The target is the pilus assembly protein PilP from Rhodobacterales.

Target sequence: MTVESEPMTDETNPEVAATEAGKADLGETLLLGLIDAPDGPRAMLRFTDGDIETVAPGTYTREGEVVAIDETQVVIARGDGALVLKMPTG

Starting nanobody, numbered sequentially along the chain: QVKLEESGGGLVQAGGSLRLSCAASERISDPSYVAWFRQAPGAEREFVAVISLRGGTTYYADSVKGRFTISRDNAKVTVYLQMNNLKREDTAVYFCAVIPTDSPDPGTYVQFYWGQGTQVTVSS

Co-folded model of the target and the binder:
């Protein structure tokens, strides 16, 4: 596990790219990873505008409220239903 | 085609308790979640609690943590919501919902299967 700061800061900032031009037309929110944290499950989501957030059950997001995270999926309540996110295959 | 029937609602004094039941008209054959939502007059429907039918994992809205308990009967397809220490702000129609999660596709929007709702009224 190595985290190092490079002296040259080029190429580096997906955050900066994601926050500047607003050109993240991803079509749909994606589940990037499931995280087994000591105080409960977490999930990493990438939203349609390119923002990436780590969420827990109870987190409100632009897609709705996260109501469940298990080993394979995240359930986000929205309107009369839910967005069910699973790890992409392939 | 699955029909859900809620029961157990009614009038109760503040500080009292009620237990709601949600029974499915037929067996839910796939891994699913069952949730309770509520809607007060003039408000949007709000999440209350959810339980996984497979693993029994539960989650609660902050407003009800420590007072409400969601549970299931493993011998029947029935889910309960035990509501203790009820407050006036808990007055609402309570809806049971099944969240199907059997699609293989990542990023699927699913409609809930909804019950008709049961009224809970908390008086002083």
């Amino acid at each position: 596990m190595t985290v190092e700061s490079e002296p040259m800061t080029d190429e580096t900032n997906p955050e900066v790219a994601a926050t500047e031009a607003g050109k993240a037309d991803l079509g749909e929110t994606l589940l990037l990873g499931l995280i087994d944290a000591p105080d409960g499950p977490r999930a990493m989501l990438r939203f349609t505008d390119g923002d990436i957030e780590t969420v827990a059950p109870g987190t409100y997001t632009r897609e709705g409220e996260v109501v469940a995270i298990d080993e394979t999926q995240v359930v986000i309540a929205r309107g009369d239903g839910a967005l069910v996110l699973k790890m992409p295959t392939g | 085609q699955v029909k859900l029937e809620e029961s157990g609602g009614g009038l109760v004094q503040a500080g009292g308790s009620l237990r709601l039941s949600c029974a499915a008209s037929e067996r839910i054959s796939d891994p699913s979640y069952v949730a309770w939502f509520r809607q007060a007059p003039g408000a949007e429907r709000e999440f209350v609690a959810v339980i996984s039918l497979r693993g029994g994992t539960t989650y609660y809205a902050d407003s009800v943590k420590g007072r409400f308990t969601i549970s299931r009967d493993n011998a029947k397809v029935t889910v309960y919501l035990q509501m203790n220490n009820l407050k006036r702000e808990d007055t609402a129609v309570y809806f049971c919902a099944v969240i199907p999660t059997d699609s293989p596709d990542p990023g699927t929007y699913v409609q809930f299967y909804w019950g008709q709702g049961t009224q809970v009224t908390v008086s002083s």

All structures and binding effects here are computed by a model, not measured.

## Trial 1: S103N and P106G

In the binder's CDR3, S103 hydrogen-bonds to target K86 through backbone, and P106 rests against target P88. What do S103N and P106G do?

Predicted affinity is about unchanged. Neither new residue keeps a lasting contact, so the original ones appear dispensable here.

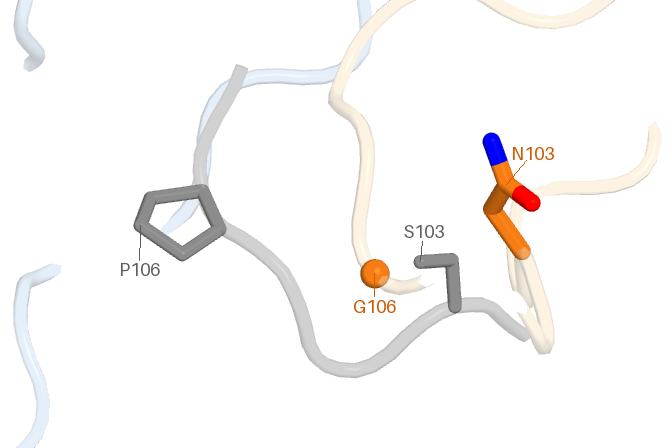
P106G and S103N, with old side chains in gray (overlaid on the new pose) and new ones in orange; target residues, blue in close-ups, are too distant to appear. These views use one predicted model apiece and draw its polar contacts as dashes; some don't hold up in repeat predictions, and the text doesn't count them.

## Trial 2: T108V and Y109E

Binder T108 pairs backbones with target V84, while Y109 lies against target R78, G81 and A82 and hydrogen-bonds to the R78 and G81 backbone. How do T108V and Y109E fare?

The modelled interaction holds steady. V108 keeps the pairing, and E109 trades the tyrosine's contacts for a salt bridge with target R78. The swaps could be individually neutral or could cancel.

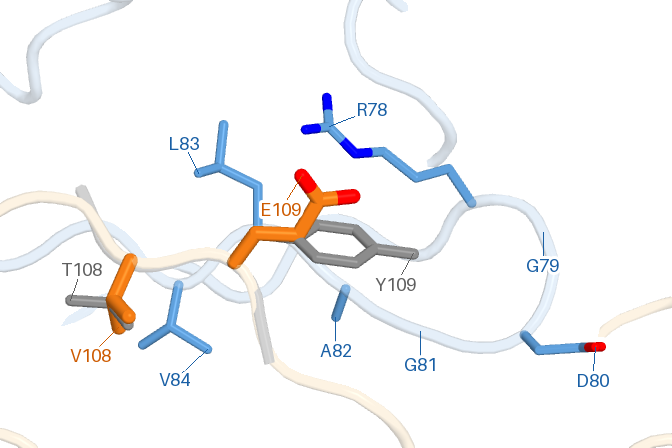
Y109E and T108V beside target R78 through V84.

## Trial 3: D102S and P104L

In CDR3, D102 grazes target K86 and P104 has no regular partner. Do D102S and P104L matter?

They are predicted to impair binding. L104 only brushes target K86, and although binder Y33 gains a hydrogen bond to target Q73, binder T101, S103 and V110 lose contacts. The original residues may help shape the loop.

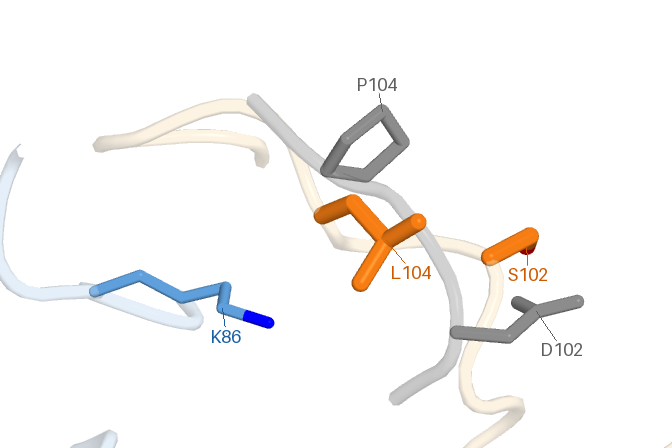
P104L and D102S near target K86.

## Trial 4: P104L and F112H

Binder F112 covers target D80, G81 and A82 and shares a backbone hydrogen bond with D80. What if F112H accompanies P104L, at the unengaged proline?

Predicted affinity is far lower, and the model cannot place the binder reliably. Polar histidine may suit this patch poorly, but P104L is common to this setback and the previous one.

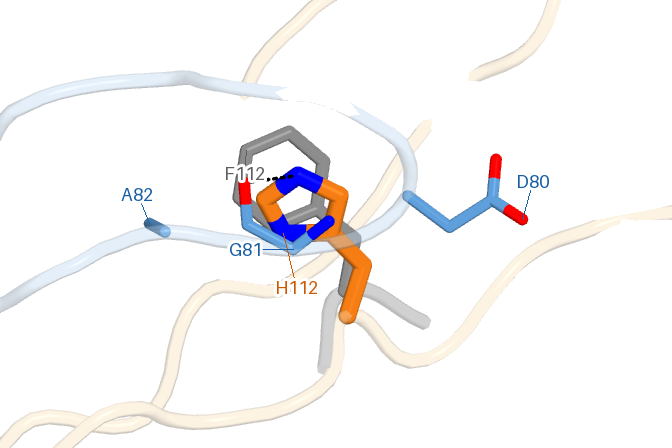
F112H with target D80, G81 and A82.

## Trial 5: V50K, Y109R and F112Y

V50, in the binder's CDR2, touches target V67, while Y109 and F112 cover the target turn around G81. What follows from V50K, Y109R and F112Y?

The predicted effect is strongly negative, leaving no trustworthy pose to inspect. A charged lysine against the nonpolar target V67 is a plausible cause, though no swap is isolated.

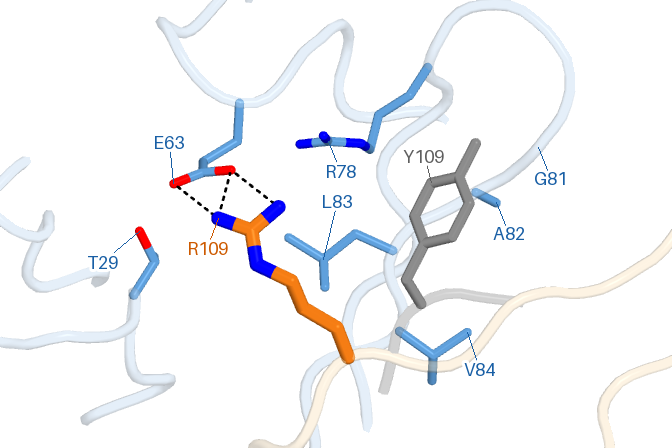
Y109R with target E63, R78 and G81 through V84.

## Trial 6: T101P, P106I and T108R

Binder T101 contacts target Q73, V84 and K86, P106 meets target P88, and T108 pairs with target V84. How does CDR3 respond to T101P, P106I and T108R?

The modelled interaction gets weaker. R108 keeps its pairing, but P101 disengages, I106 merely skims target E28, and binder S103 loses its bond to target K86. Proline, rigid and lacking a backbone NH, may distort this stretch.

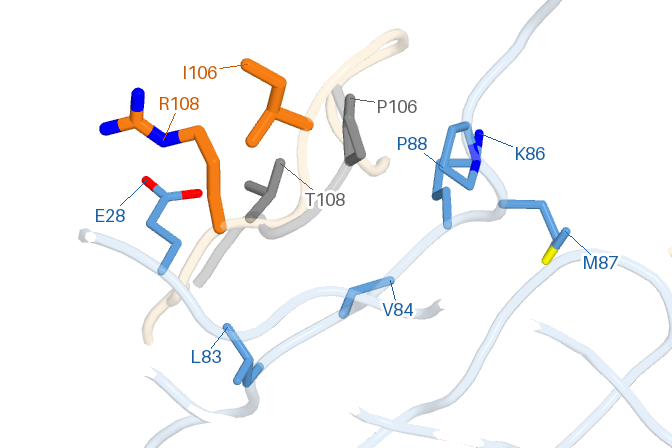
T108R and P106I near target E28, V84 and P88.

## Trial 7: Y59L, D105H and F112L

Y59 in CDR2 lies on target P57, G58 and V67, hydrogen-bonding to the P57 and G58 backbone. Binder D105 grazes target K86, and F112 covers target D80 through A82. What comes of Y59L, D105H and F112L?

Predicted affinity hardly moves. L59 retains only target P57, H105 stays clear, and L112 keeps the backbone bond and contact with target G81 and A82. Neither aromatic ring seems essential.

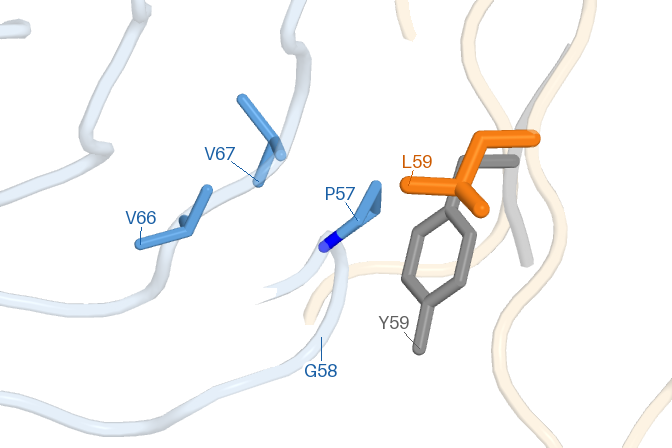
Y59L with target P57, G58, V66 and V67.

## Trial 8: I99L and F112V

At the ends of CDR3, I99 sits against target V75 and F112 bonds to the target D80 backbone. Can I99L and F112V do the same jobs?

Predicted affinity is lower. L99 makes only glancing contacts, V112 loses the backbone bond, and framework and CDR2 contacts rearrange. Shape probably matters, since both replacements are still hydrophobic.

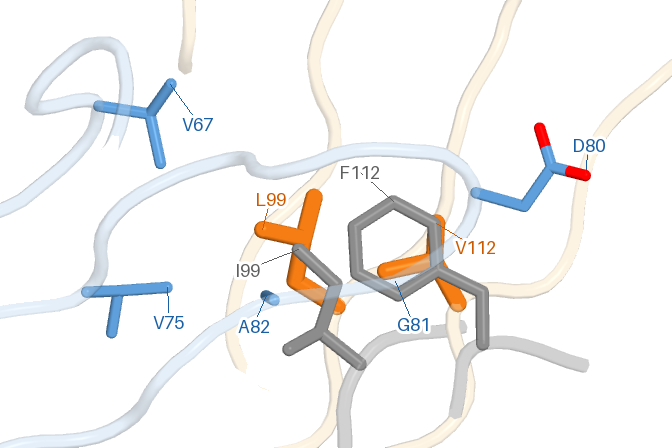
F112V and I99L with target V67, V75 and D80 through A82.

## Trial 9: T108V

Binder T108 meets target V84 backbone to backbone. What does T108V do alone?

It is predicted to improve binding and joins the running best. The pairing persists, while binder Y59 shifts from target G58 toward P41, A68 and I69. Local contacts do not explain the gain, but it suggests that Y109E offset a benefit in trial 2.

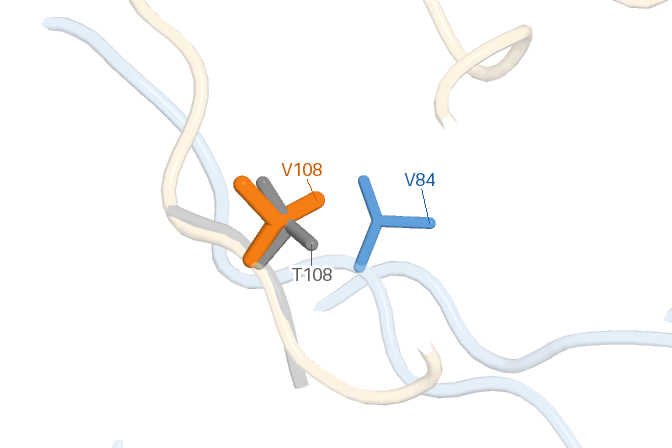
T108V beside target V84.

## Trial 10: L53W and G107A

L53 in CDR2 has no lasting contact, and G107 in CDR3 lightly touches target E28, V84 and L85. What happens with L53W and G107A?

The modelled interaction gets stronger, and both swaps carry forward. A107 settles against target E28, while W53 remains unengaged. Alanine may fill a gap or stiffen the loop, though its share of the gain is unknown.

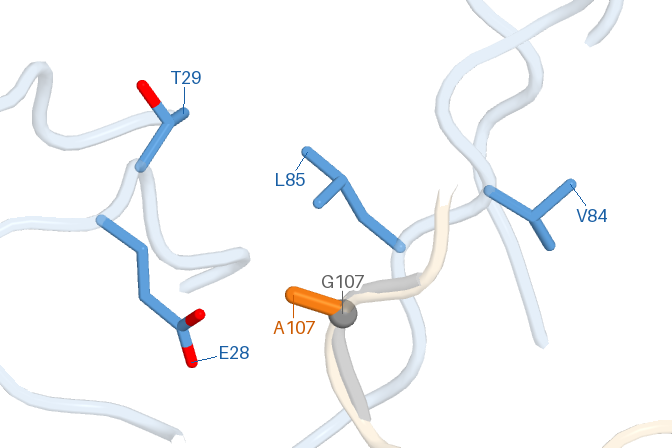
G107A with target E28, T29, V84 and L85.

## Trial 11: P31S and Y33F

In CDR1, P31 has no steady partner, while Y33 rests on target A68 and V75 and hydrogen-bonds to target D70. Do P31S and Y33F change the picture?

The predicted effect is neutral, so neither is kept. S31 gains a backbone hydrogen bond with target Q73, and F33 loses the D70 bond but lies against target A68, D70, Q73 and V75. Gains and losses may balance.

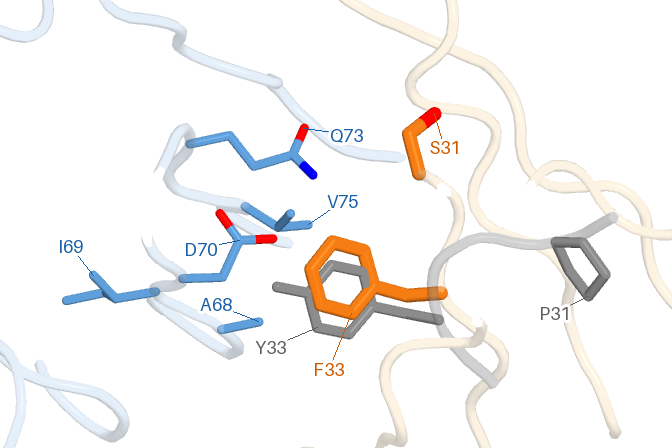
Y33F and P31S with target A68, D70, Q73 and V75.

## Trial 12: Y59K and T101M

Binder Y59 now covers target P57, G58 and V67, and T101 hydrogen-bonds to target Q73 and K86 while touching V84. How about Y59K with T101M?

The modelled interaction gets much weaker, with no dependable pose. Lysine may fit the largely nonpolar patch badly, and methionine lacks threonine's hydroxyl. Either could be responsible.

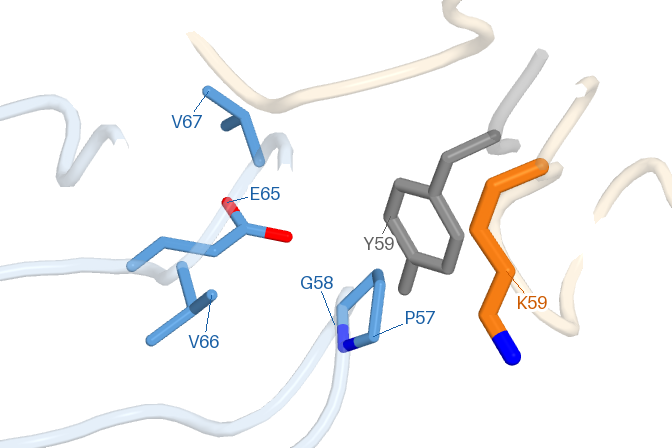
Y59K with target P57, G58 and E65 through V67.

## Trial 13: Y59F, P106E and Y109G

Binder Y59 bonds to the target G58 backbone, P106 now pairs with target K86, and Y109 spans target R78, G81 and A82. Where do Y59F, P106E and Y109G lead?

The predicted effect is negative. E106 keeps its pairing, but F59 loses its hydrogen bond and G109 scarcely reaches the target. Since leucine was tolerated at 59, removing the side chain at 109 is the likelier cost.

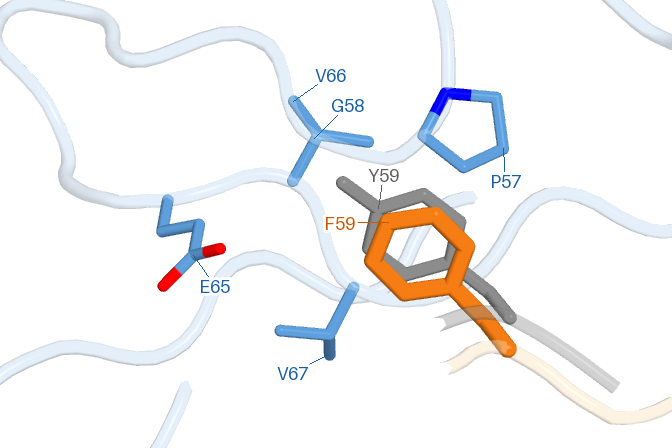
Y59F with target P57, G58 and E65 through V67.

## Trial 14: V50I and S52A

In CDR2, V50 now only skims target V67, and S52 has no regular contact. What do V50I and S52A bring?

Predicted affinity is higher, and both enter the running best. I50 presses against target V67 and A68, while A52 stays unengaged. The extra carbon may fill nonpolar space, although S52A could contribute indirectly.

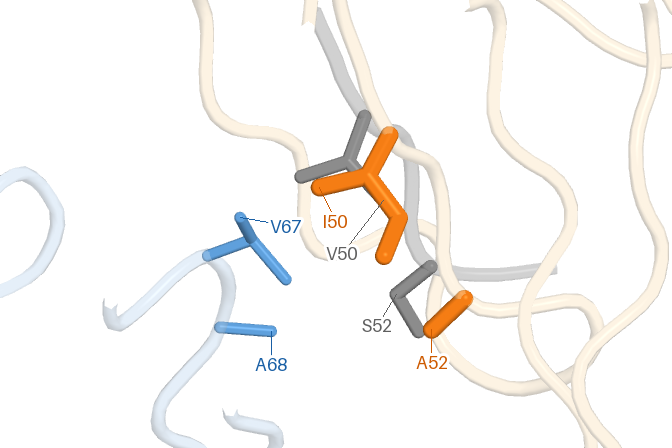
V50I and S52A with target V67 and A68.

## Trial 15: Y33I, D105Q and Y109R

Binder Y33 contacts target A68, D70 and V75, D105 grazes target K86, and Y109 lies along the target turn from R78 to A82. What results from Y33I, D105Q and Y109R?

Together they are predicted to impair binding. I33 retains only target V75, and Q105 still grazes K86. R109 forms salt bridges with target E28 and E63 but sits near the positive target R78, and binder F37, F47 and I50 lose contacts. The bridges apparently cannot repay the lost packing and possible repulsion.

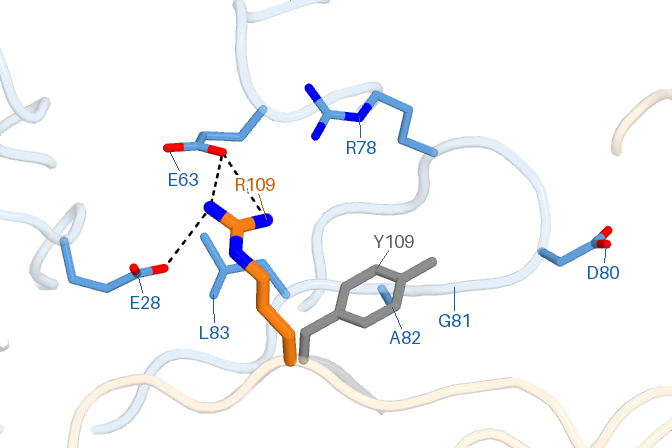
Y109R with target E28, E63, R78 and L83.

## Trial 16: P31S, Y33F and Y59H

Binder P31 is unengaged, Y33 contacts target A68, D70 and V75, and Y59 rests on target P57, G58 and V67. What if Y59H joins P31S and Y33F?

The predicted effect is positive, and all three carry forward. S31 bonds through backbone to target Q73, F33 meets target A68, Q73 and V75, and H59 hydrogen-bonds to the target G58 backbone while touching P57 and V67. The CDR1 pair was neutral earlier, which points to the compact, polar histidine, though the running best has since changed at 50 and 52.

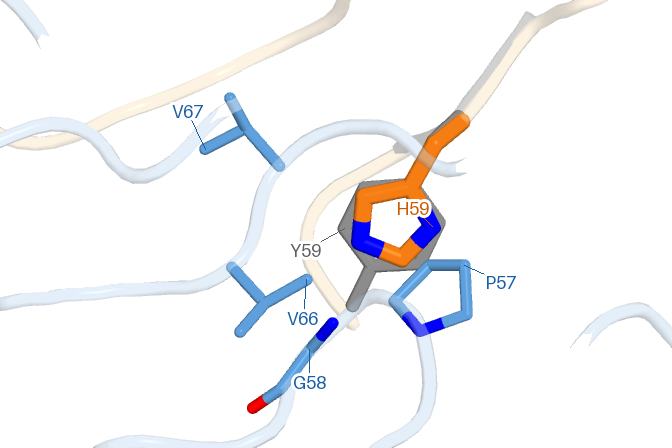
Y59H with target P57, G58, V66 and V67.

## Trial 17: V108D and Q111H

Binder V108 pairs with target V84, and Q111 brushes target D80 and G81. How does the design take V108D and Q111H?

The modelled interaction stays about the same, as do both residues' contacts. Position 108 binds through its backbone, which probably explains why it can accept a charge.

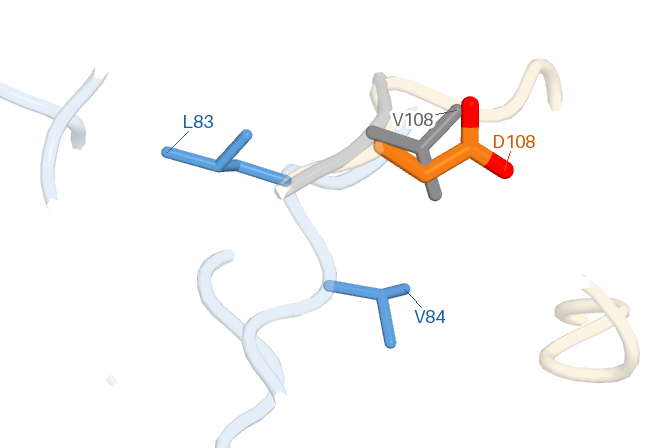
V108D beside target L83 and V84.

## Trial 18: H59Y and A107R

Binder H59 contacts target P57, G58 and V67, and A107 touches target E28. What is the effect of H59Y with A107R?

Predicted affinity drops. R107 gains a salt bridge with target E28 and reaches L83 and L85, while Y59 bonds to the target P57 and G58 backbone but leaves V67. Giving up histidine may be the cost, or arginine may crowd the loop.

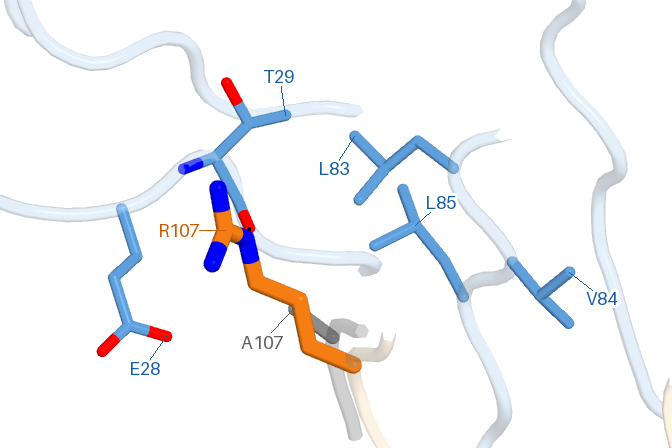
A107R with target E28, T29 and L83 through L85.

## Trial 19: S31L and I50V

Binder S31 bonds through backbone to target Q73, and I50 sits against target V67 and A68. What do S31L and I50V change?

Predicted affinity stays level, and neither is kept. L31 preserves the bond, while V50 touches its partners only lightly. Isoleucine's closer fit may therefore explain less of trial 14 than it seemed to.

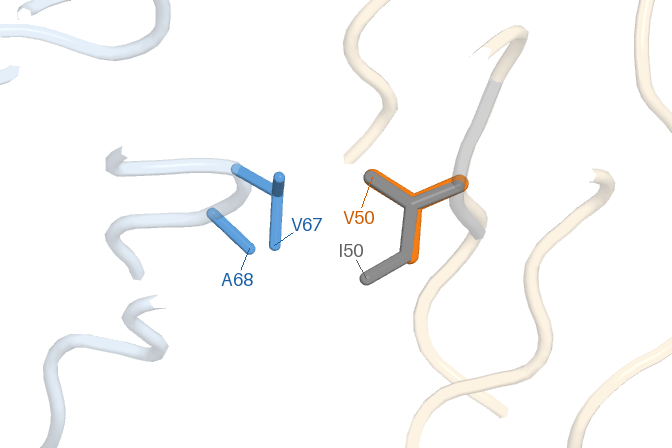
I50V with target V67 and A68.

## What this target wants

The best design comes from trial 16 and carries P31S, Y33F, V50I, S52A, L53W, Y59H, G107A and T108V. Its predicted affinity is far higher than at the start, and its interface is modelled with confidence.

Final sequence: QVKLEESGGGLVQAGGSLRLSCAASERISDSSFVAWFRQAPGAEREFVAIIAWRGGTTHYADSVKGRFTISRDNAKVTVYLQMNNLKREDTAVYFCAVIPTDSPDPAVYVQFYWGQGTQVTVSS

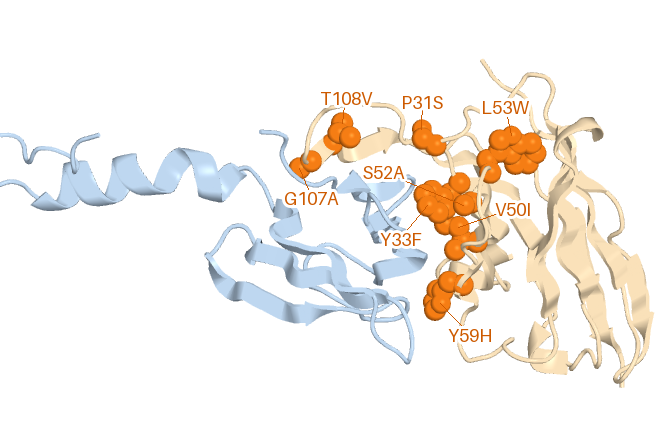
The final complex, with the target in pale blue, the binder in pale orange and changed side chains as orange spheres.

The predictions favor a CDR3 that follows the target from D80 to K86, pairing backbones through binder positions 106, 108, 110 and 112. Valine is favored over threonine at 108, though aspartate is tolerated. Side chains that suit this stretch are threonine at 101, alanine at 107, tyrosine at 109, and phenylalanine or leucine at 112. Framework R45 and W114 also hold target D80.

Over target V67, A68, V75 and A77, the predictions favor nonpolar binder residues: F33, F37, F47, I99, and isoleucine or valine at 50. Histidine at 59 appears to suit target P57 and G58.

They disfavor, always in combination with other swaps, lysine at 50 or 59, arginine at 107 or 109, glycine at 109, histidine or valine at 112, and replacing T101 or P104. No design that gains a salt bridge is predicted to bind better.